A site made of helices, with charged side chains interspersed among hydrophobic ones, poses a chemical problem: a binder must cover the nonpolar surface without stranding the charges that it shields from water. Here the target is a cytochrome c from Rhodocyclales and the binder is a nanobody.

Target: MKKKLAHLALAAVLAGSAFTASGAVDEDFMRNVEDTFKSADSAIGLKDAKTATADARELEKMFKEVVDHYVKKGDAEEGVKLSEKSIALSTKIVTTVAANDFDSAAAASAELGRACKTCHNVYKQD

Starting nanobody: QVQLVETGGGLVQPGGSLRLSCTASGFTDDIAVVTWYRQAPGKQRELVAVIHIDTGSANYTDSVRGRFTISRDNTKNMVYLQMNSLKPEDTAVYYCNVNAGDSWGQGTQVTVSS

Predicted starting complex, target first:
């Protein structure tokens, strides 16, 4: 009985995946940012402090990843500046909601909405 | 009134080290992110490094990665830039910026002279 299977299956060499796990700032991530922002903005309008704070803290985390993405990319200073501003505005929502100052929280949210739209447009250029 | 003060610049030889400090006063908002920039004569201001204050996480442009370290001391409300293996190309005025603000300090001059 012939058991000489040629060891020619070497052509199934696993292509070394050059997809290093980057911090995955992709279309799904940016969609989650937009959805989280809309939730925060709505919660501020309803004076729902618990939801507004939770969403704004999530936005802080997401925008830190966006900052790191653009710094590592290089030659992307507009993206860095916009995402840094977005962190600062998200933090301002947390502090103004904690102070029960929903007028200032709403103003910060409106400014964040403008920065978020511009940051998303810069990302889509890729 | 927001005031940013950069200190620690000076004249060093190539391969030398300097440590810059950034202090911010008069700030009414929480400090969330601090960024170092530099500007060489006749050039645009350029990014160097960023630190996230709550986590201490940092990132760098490729030209300085592995040579520069940004860090914080929250007890003193200070951010540092440790610059090692300095090159003539690092000669610039260095500025810190807080929360992507429009306020700038005077900066601190770093000169790397062969």
């Amino acid at each position: 009985m012939k058991k000489k299977l040629a060891h020619l299956a070497l052509a199934a060499v696993l292509a070394g995946s050059a997809f290093t796990a980057s911090g995955a700032v992709d279309e799904d991530f940016m969609r989650n940012v937009e959805d989280t922002f809309k939730s925060a903005d709505s919660a501020i309008g309803l004076k729902d402090a618990k939801t507004a704070t939770a969403d704004a803290r999530e936005l802080e985390k997401m925008f830190k990843e966006v900052v790191d993405h653009y710094v590592k990319k290089g030659d992307a200073e507009e993206g860095v500046k916009l995402s840094e501003k977005s962190i600062a505005l998200s933090t301002k929502i947390v502090t103004t909601v904690a102070a029960n100052d929903f007028d200032s929280a709403a103003a910060a949210s409106a400014e964040l909405g403008r920065a978020c739209k511009t940051c998303h447009n810069v990302y889509k250029q890729d | 009134q927001v005031q940013l003060v950069e200190t620690g610049g000076g004249l060093v030889q190539p391969g030398g080290s300097l440590r810059l400090s950034c202090t911010a006063s008069g700030f009414t908002d929480d400090i969330a992110v601090v960024t170092w920039y530099r500007q060489a004569p006749g050039k645009q201001r350029e990014l160097v490094a960023v630190i996230h204050i709550d986590t201490g996480s940092a990132n760098y442009t490729d030209s300085v990665r592995g040579r520069f370290t940004i860090s914080r001391d929250n007890t003193k409300n200070m951010v540092y830039l440790q610059m090692n293996s300095l090159k003539p190309e690092d000669t610039a005025v260095y500025y810190c910026n807080v929360n992507a603000g429009d306020s700038w300090g005077q900066g601190t001059q770093v000169t790397v002279s062969s």

All structures and outcomes here are computed predictions, and none is an experimental measurement. Numbering is sequential along each chain and follows no antibody scheme. Each variant changes the nanobody and is compared with the parent, the best design so far.

## Variant 1: N99Y

Asn99 in CDR3 rests against the target's Ala88. What does a tyrosine do here?

Result: The variant ranks worse. Tyr99 reaches the target's Glu84 as well as Ala88, but contacts shift elsewhere: binder Arg45 gains a salt bridge to target Glu77, while binder Leu47 and Asn59 lose target Val71. The ring may nudge the nanobody out of position.

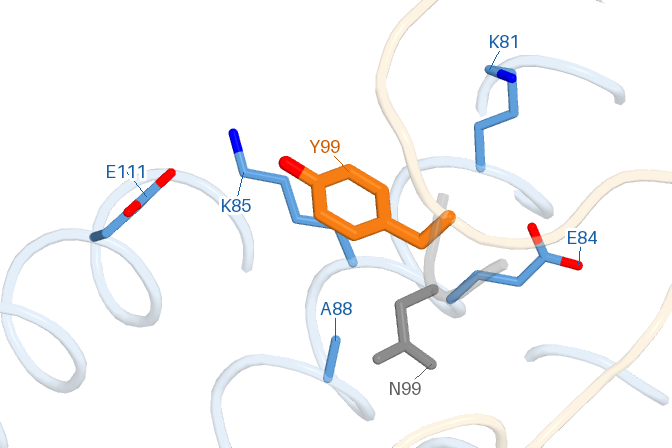
N99Y near target Glu84 and Ala88, with the old side chain gray, the new one orange and target residues blue. Only one of the repeated predictions is pictured each time, with dashes for its possible hydrogen bonds; the text counts only contacts that most of the models share.

## Variant 2: A32S

Ala32 in CDR1 only grazes the target's Ile87 and Thr91. How does adding a hydroxyl play out?

Result: The predicted effect is strongly negative, and no reliable pose emerges. A polar group may be unwelcome beside the isoleucine, though such faint contacts hardly explain the size of the drop.

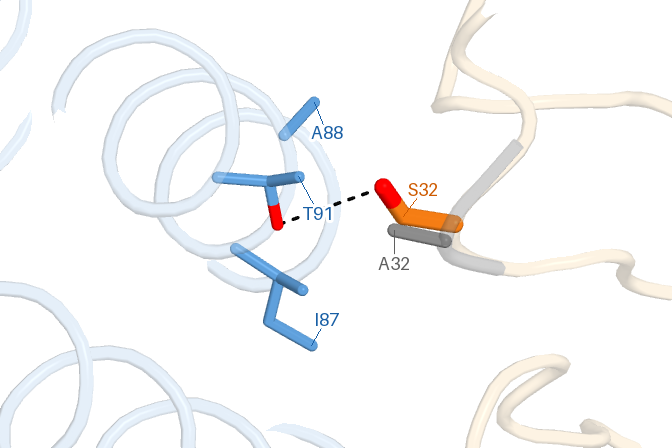
A32S beside target Ile87, Ala88 and Thr91.

## Variant 3: V33F

Val33 in CDR1 lies against the target's Glu84. How does phenylalanine compare?

Result: It underperforms badly in silico, leaving the binding mode uncertain. The ring is probably too bulky for this spot against the helix.

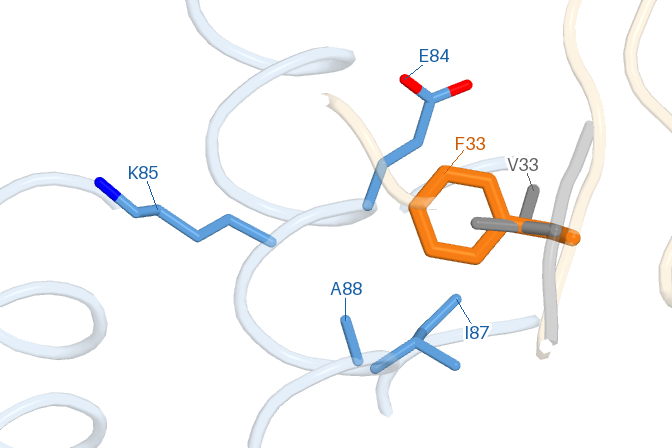
V33F with target Glu84, Lys85, Ile87 and Ala88.

## Variant 4: N99R

What if Asn99, which contacts the target's Ala88, becomes a long, positively charged arginine?

Result: The variant comes out far behind in the prediction, with no dependable pose. Target Glu84 is a conceivable charge partner, but, like tyrosine, arginine may not fit where the compact amide does.

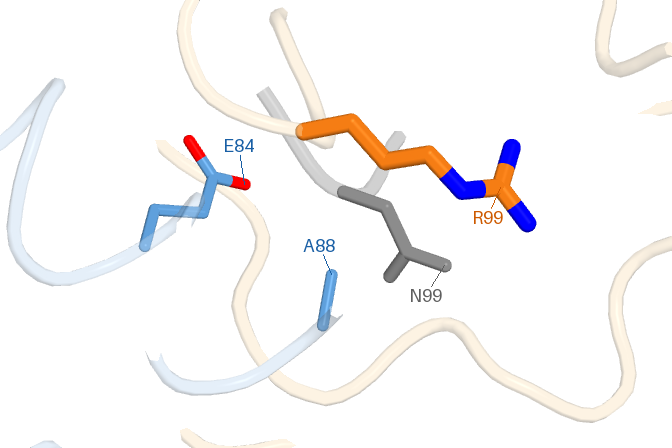
N99R near target Glu84 and Ala88.

## Variant 5: D54S

Asp54 in CDR2 forms a salt bridge with the target's Lys64. What follows from a small, neutral serine?

Result: The change is predicted to be highly damaging, and the nanobody cannot be placed with confidence. Losing the charge pair is the likely cause.

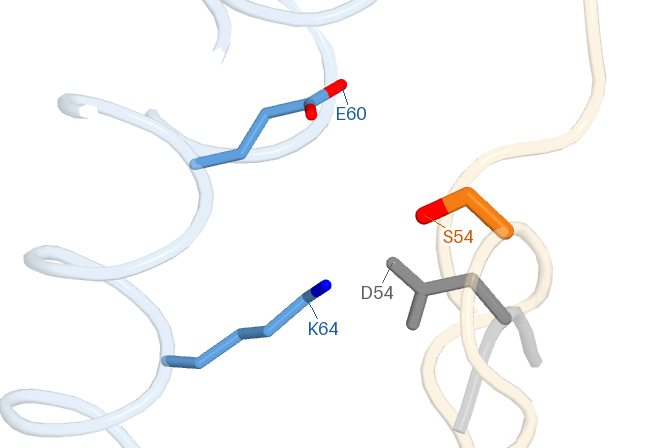
D54S facing target Glu60 and Lys64.

## Variant 6: D54N

Asparagine has the shape of Asp54 without its charge. How does it serve opposite the target's Lys64?

Result: It ranks worse, though less severely than serine, and again yields no trustworthy pose. Shape and hydrogen bonding apparently cannot replace the salt bridge.

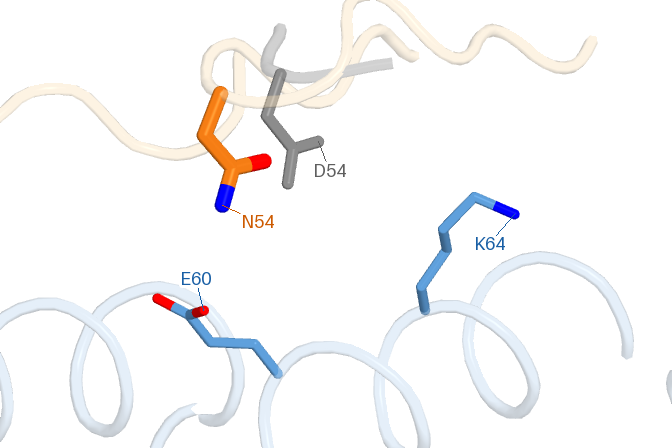
D54N facing target Glu60 and Lys64.

## Variant 7: A100W

Ala100 in CDR3 nestles among the target's Lys81, Glu84 and Lys85. What does tryptophan make of these neighbors?

Result: The variant falls far behind in the prediction, and its placement is unresolved. An indole can lie along lysine chains, but here there is probably room for little more than a methyl group.

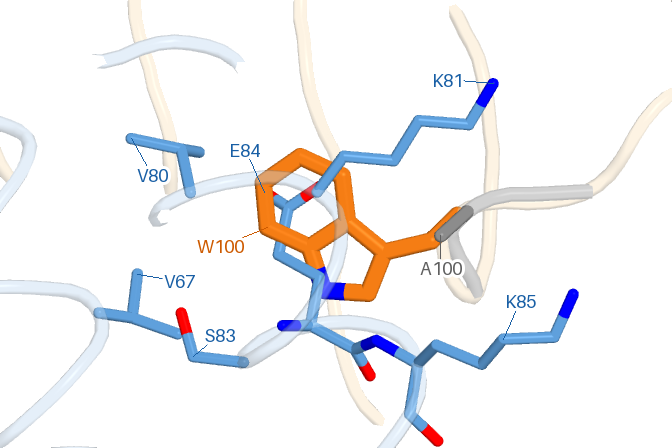
A100W overlaid on the parent's pose, near target Lys81, Glu84 and Lys85.

## Variant 8: V33A

What happens when Val33, in contact with the target's Glu84, is trimmed to alanine?

Result: The predicted effect is large and negative, with no convincing pose. Since phenylalanine also fares poorly, the position seems to need valine's intermediate size, or perhaps its branched shape.

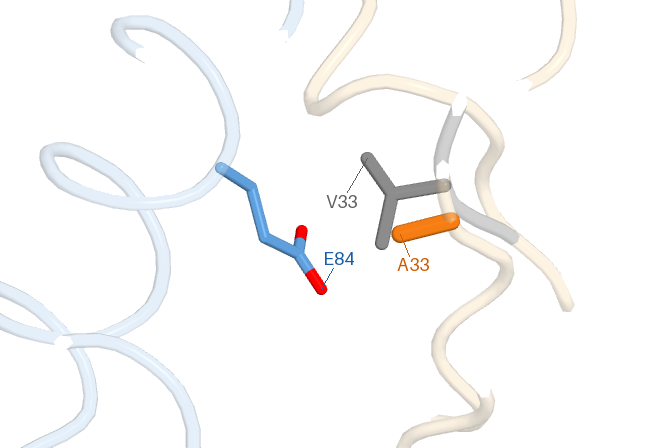
V33A next to target Glu84.

## Variant 9: T35S

Thr35 in CDR1 hydrogen bonds to the target's Glu84. What is the effect of serine, which keeps the hydroxyl and drops the methyl?

Result: The variant outperforms the parent in silico, and T35S is carried forward. Ser35 retains the hydrogen bond, while binder Val50 loses touch with target Val67. The contacts do not explain the gain; perhaps the hydroxyl orients more freely.

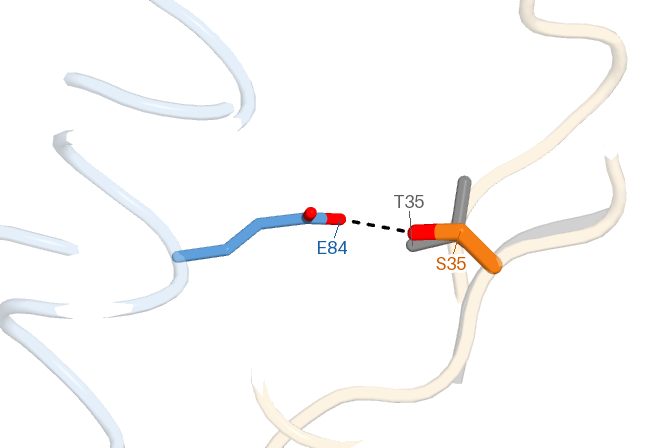
T35S next to target Glu84.

## Variant 10: T55Y

Thr55 in CDR2 just brushes the target's Lys64. How does a larger, aromatic tyrosine fare?

Result: It ranks much worse, and no firm pose is found. The faint original contact offers little explanation, although the ring could disturb the salt bridge made by neighboring Asp54.

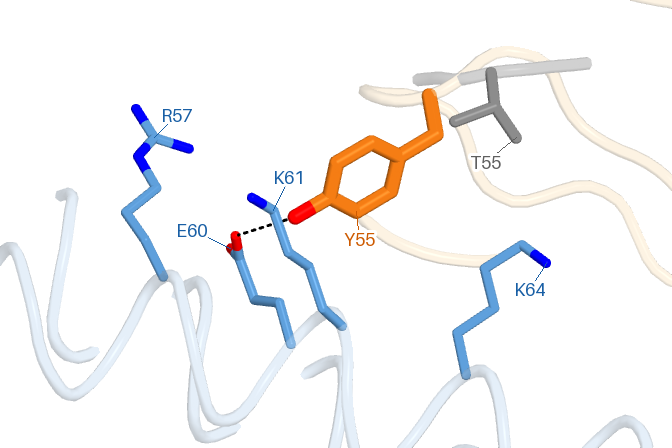
T55Y near target Arg57, Glu60, Lys61 and Lys64.

## Variant 11: H52Y

His52 in CDR2 leans on the target's Lys64 and Val67 and hydrogen bonds to its Asp68. What does exchanging this ring for tyrosine bring?

Result: The change is predicted to be highly advantageous and joins T35S in the parent. Tyr52 keeps those interactions, adds packing against target Asp68 and Ile87, and hydrogen bonds to the Lys64 backbone. Elsewhere, binder Asp29 gains a salt bridge to target Lys92 and binder Val50 regains target Val67, though contacts with target Glu77 and Lys72 are lost. The longer ring probably spans the gap between helices while its hydroxyl finds polar partners.

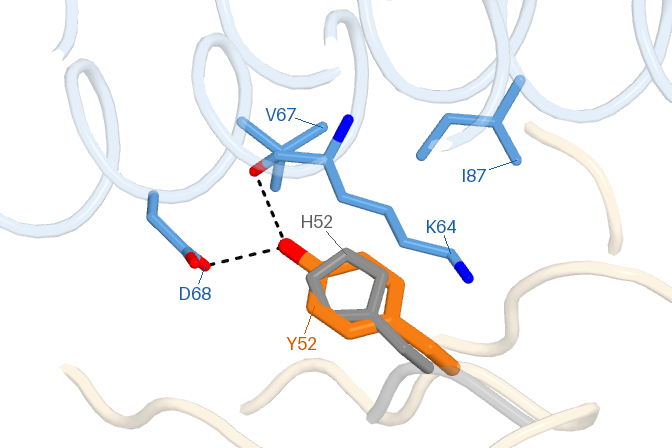
H52Y among target Lys64, Val67, Asp68 and Ile87.

## Variant 12: N99L

Leucine is close to Asn99 in size but nonpolar. How does it do against the target's Ala88?

Result: The variant underperforms by a wide margin in silico and lacks a credible pose. Bulk alone cannot explain all three replacements at this position. The amide may support the CDR3 conformation, something the target contacts cannot confirm.

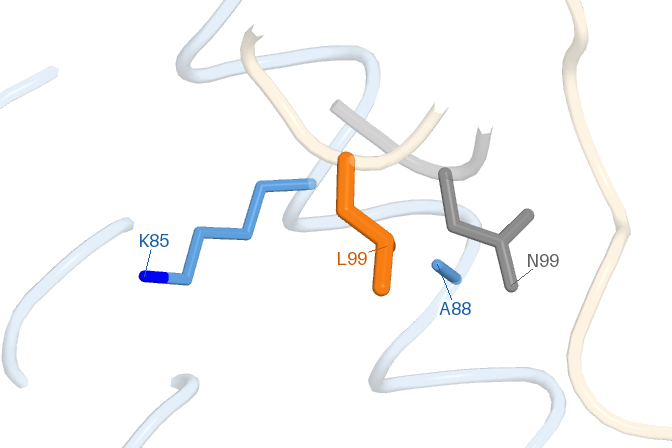
N99L overlaid on the parent's pose, near target Lys85 and Ala88.

## Variant 13: S35I

Ser35 hydrogen bonds to the target's Glu84. What does a hydrophobic isoleucine do in its place?

Result: The predicted effect is sharply negative. Ile35 touches Glu84 without the hydrogen bond, and binder Tyr37 supplies one instead. Binder Tyr52 loses target Val67 and Ile87, suggesting a shifted pose. With serine ahead of threonine and isoleucine well behind, the position appears to favor a small hydroxyl side chain.

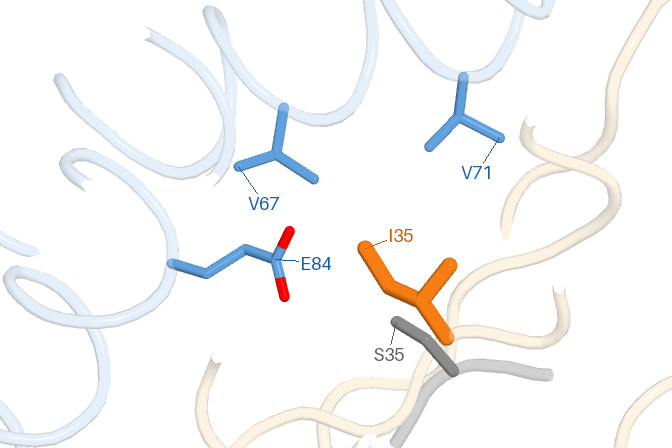
S35I with target Val67, Val71 and Glu84.

## Variant 14: D54N

In the current parent, Asp54 pairs with the target's Lys64 but also lies near its like-charged Glu60. How does asparagine fare with Ser35 and Tyr52 present?

Result: It comes out far behind in the prediction. Asn54 only skims target Glu60 and Thr91, the salt bridge is gone, and binder Tyr52 loses its bond to the Lys64 backbone. The attraction to lysine seems to outweigh any repulsion from glutamate.

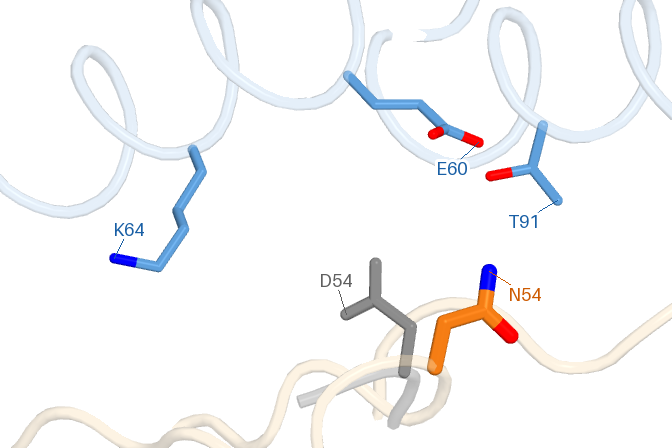
D54N with target Glu60, Lys64 and Thr91.

## Variant 15: D30S

Asp30 in CDR1 makes glancing contact with the target's Thr91 and Thr95. What comes of switching to serine?

Result: The change is predicted to be tolerated, ranking about level with the parent, and is not carried forward. Ser30 touches the same threonines just as lightly. With no salt bridge to the target, this charge probably contributes little.

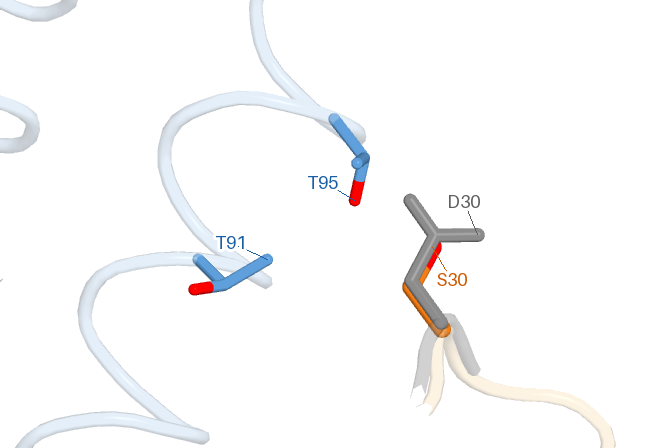
D30S near target Thr91 and Thr95.

## Variant 16: D54Y

What if Asp54, close to the target's Glu60 and paired with its Lys64, becomes tyrosine?

Result: The variant ranks far worse. Tyr54 lies against target Arg57 and gives up the salt bridge, while binder Tyr52 loses its bond to the Lys64 backbone. As with serine and asparagine, the missing negative charge is the likeliest cause.

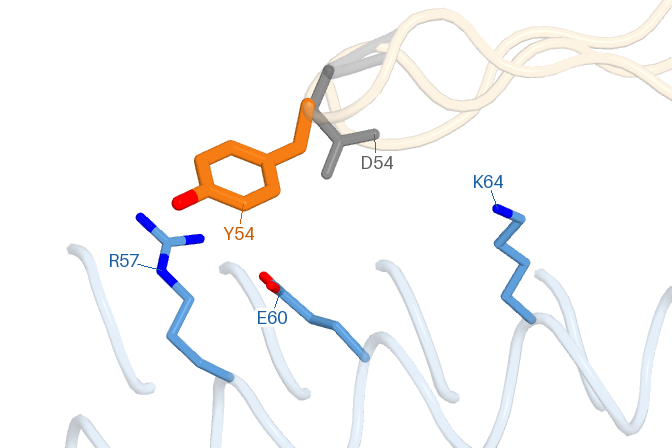
D54Y with target Arg57, Glu60 and Lys64.

## Variant 17: V50A

Val50 in CDR2 makes hydrophobic contact with the target's Val67. How does the smaller alanine compare?

Result: The change is predicted to be very damaging. Ala50 leaves Val67 and merely grazes target Glu84. Binder Tyr52 also loses Val67, along with its hydrogen bonds to the target's Asp68 and Lys64 backbone. Valine may therefore help brace the tyrosine.

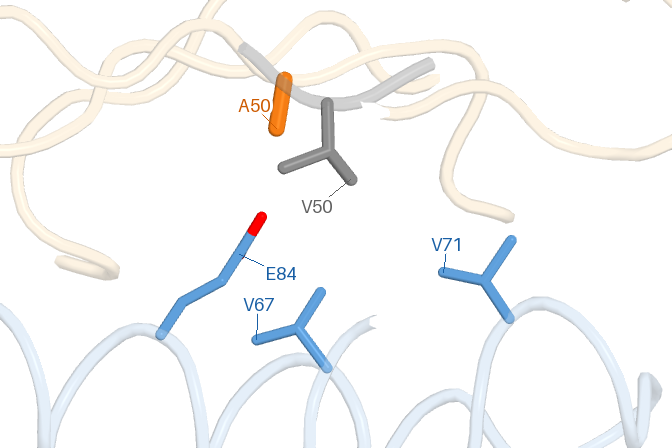
V50A with target Val67, Val71 and Glu84.

## What the predictions favor

The best design overall is T35S+H52Y, which ranks far better than the start and has a confidently predicted interface.

Final nanobody: QVQLVETGGGLVQPGGSLRLSCTASGFTDDIAVVSWYRQAPGKQRELVAVIYIDTGSANYTDSVRGRFTISRDNTKNMVYLQMNSLKPEDTAVYYCNVNAGDSWGQGTQVTVSS

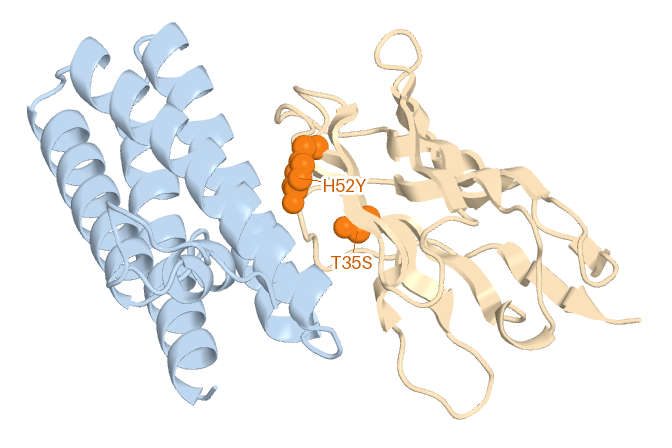
The final complex, with the target pale blue, the nanobody pale orange and the side chains that differ from the start as orange spheres.

In CDR2, the predictions favor tyrosine at 52, reaching the target's Lys64, Val67, Asp68 and Ile87, with valine at 50 beside it and a negative charge at 54 to pair with target Lys64. Around target Glu84, they favor a small hydroxyl at 35, valine at 33 and a compact alanine at 100. Asparagine at 99 ranks above every replacement tried.

The modelled interface also uses binder Leu47 against target Val71 and Val80, binder Asp29 with target Lys92, and hydrogen bonds from binder Asn97 and Gly101 to target Lys81, although these positions are not varied. Position 30 accepts either aspartate or serine.

The changes to avoid, according to the predictions, are neutralizing Asp54, shrinking Val33 or Val50, replacing Ala32 with serine, putting a larger nonpolar side chain at 35, and placing aromatic rings at 33, 54, 55, 99 or 100.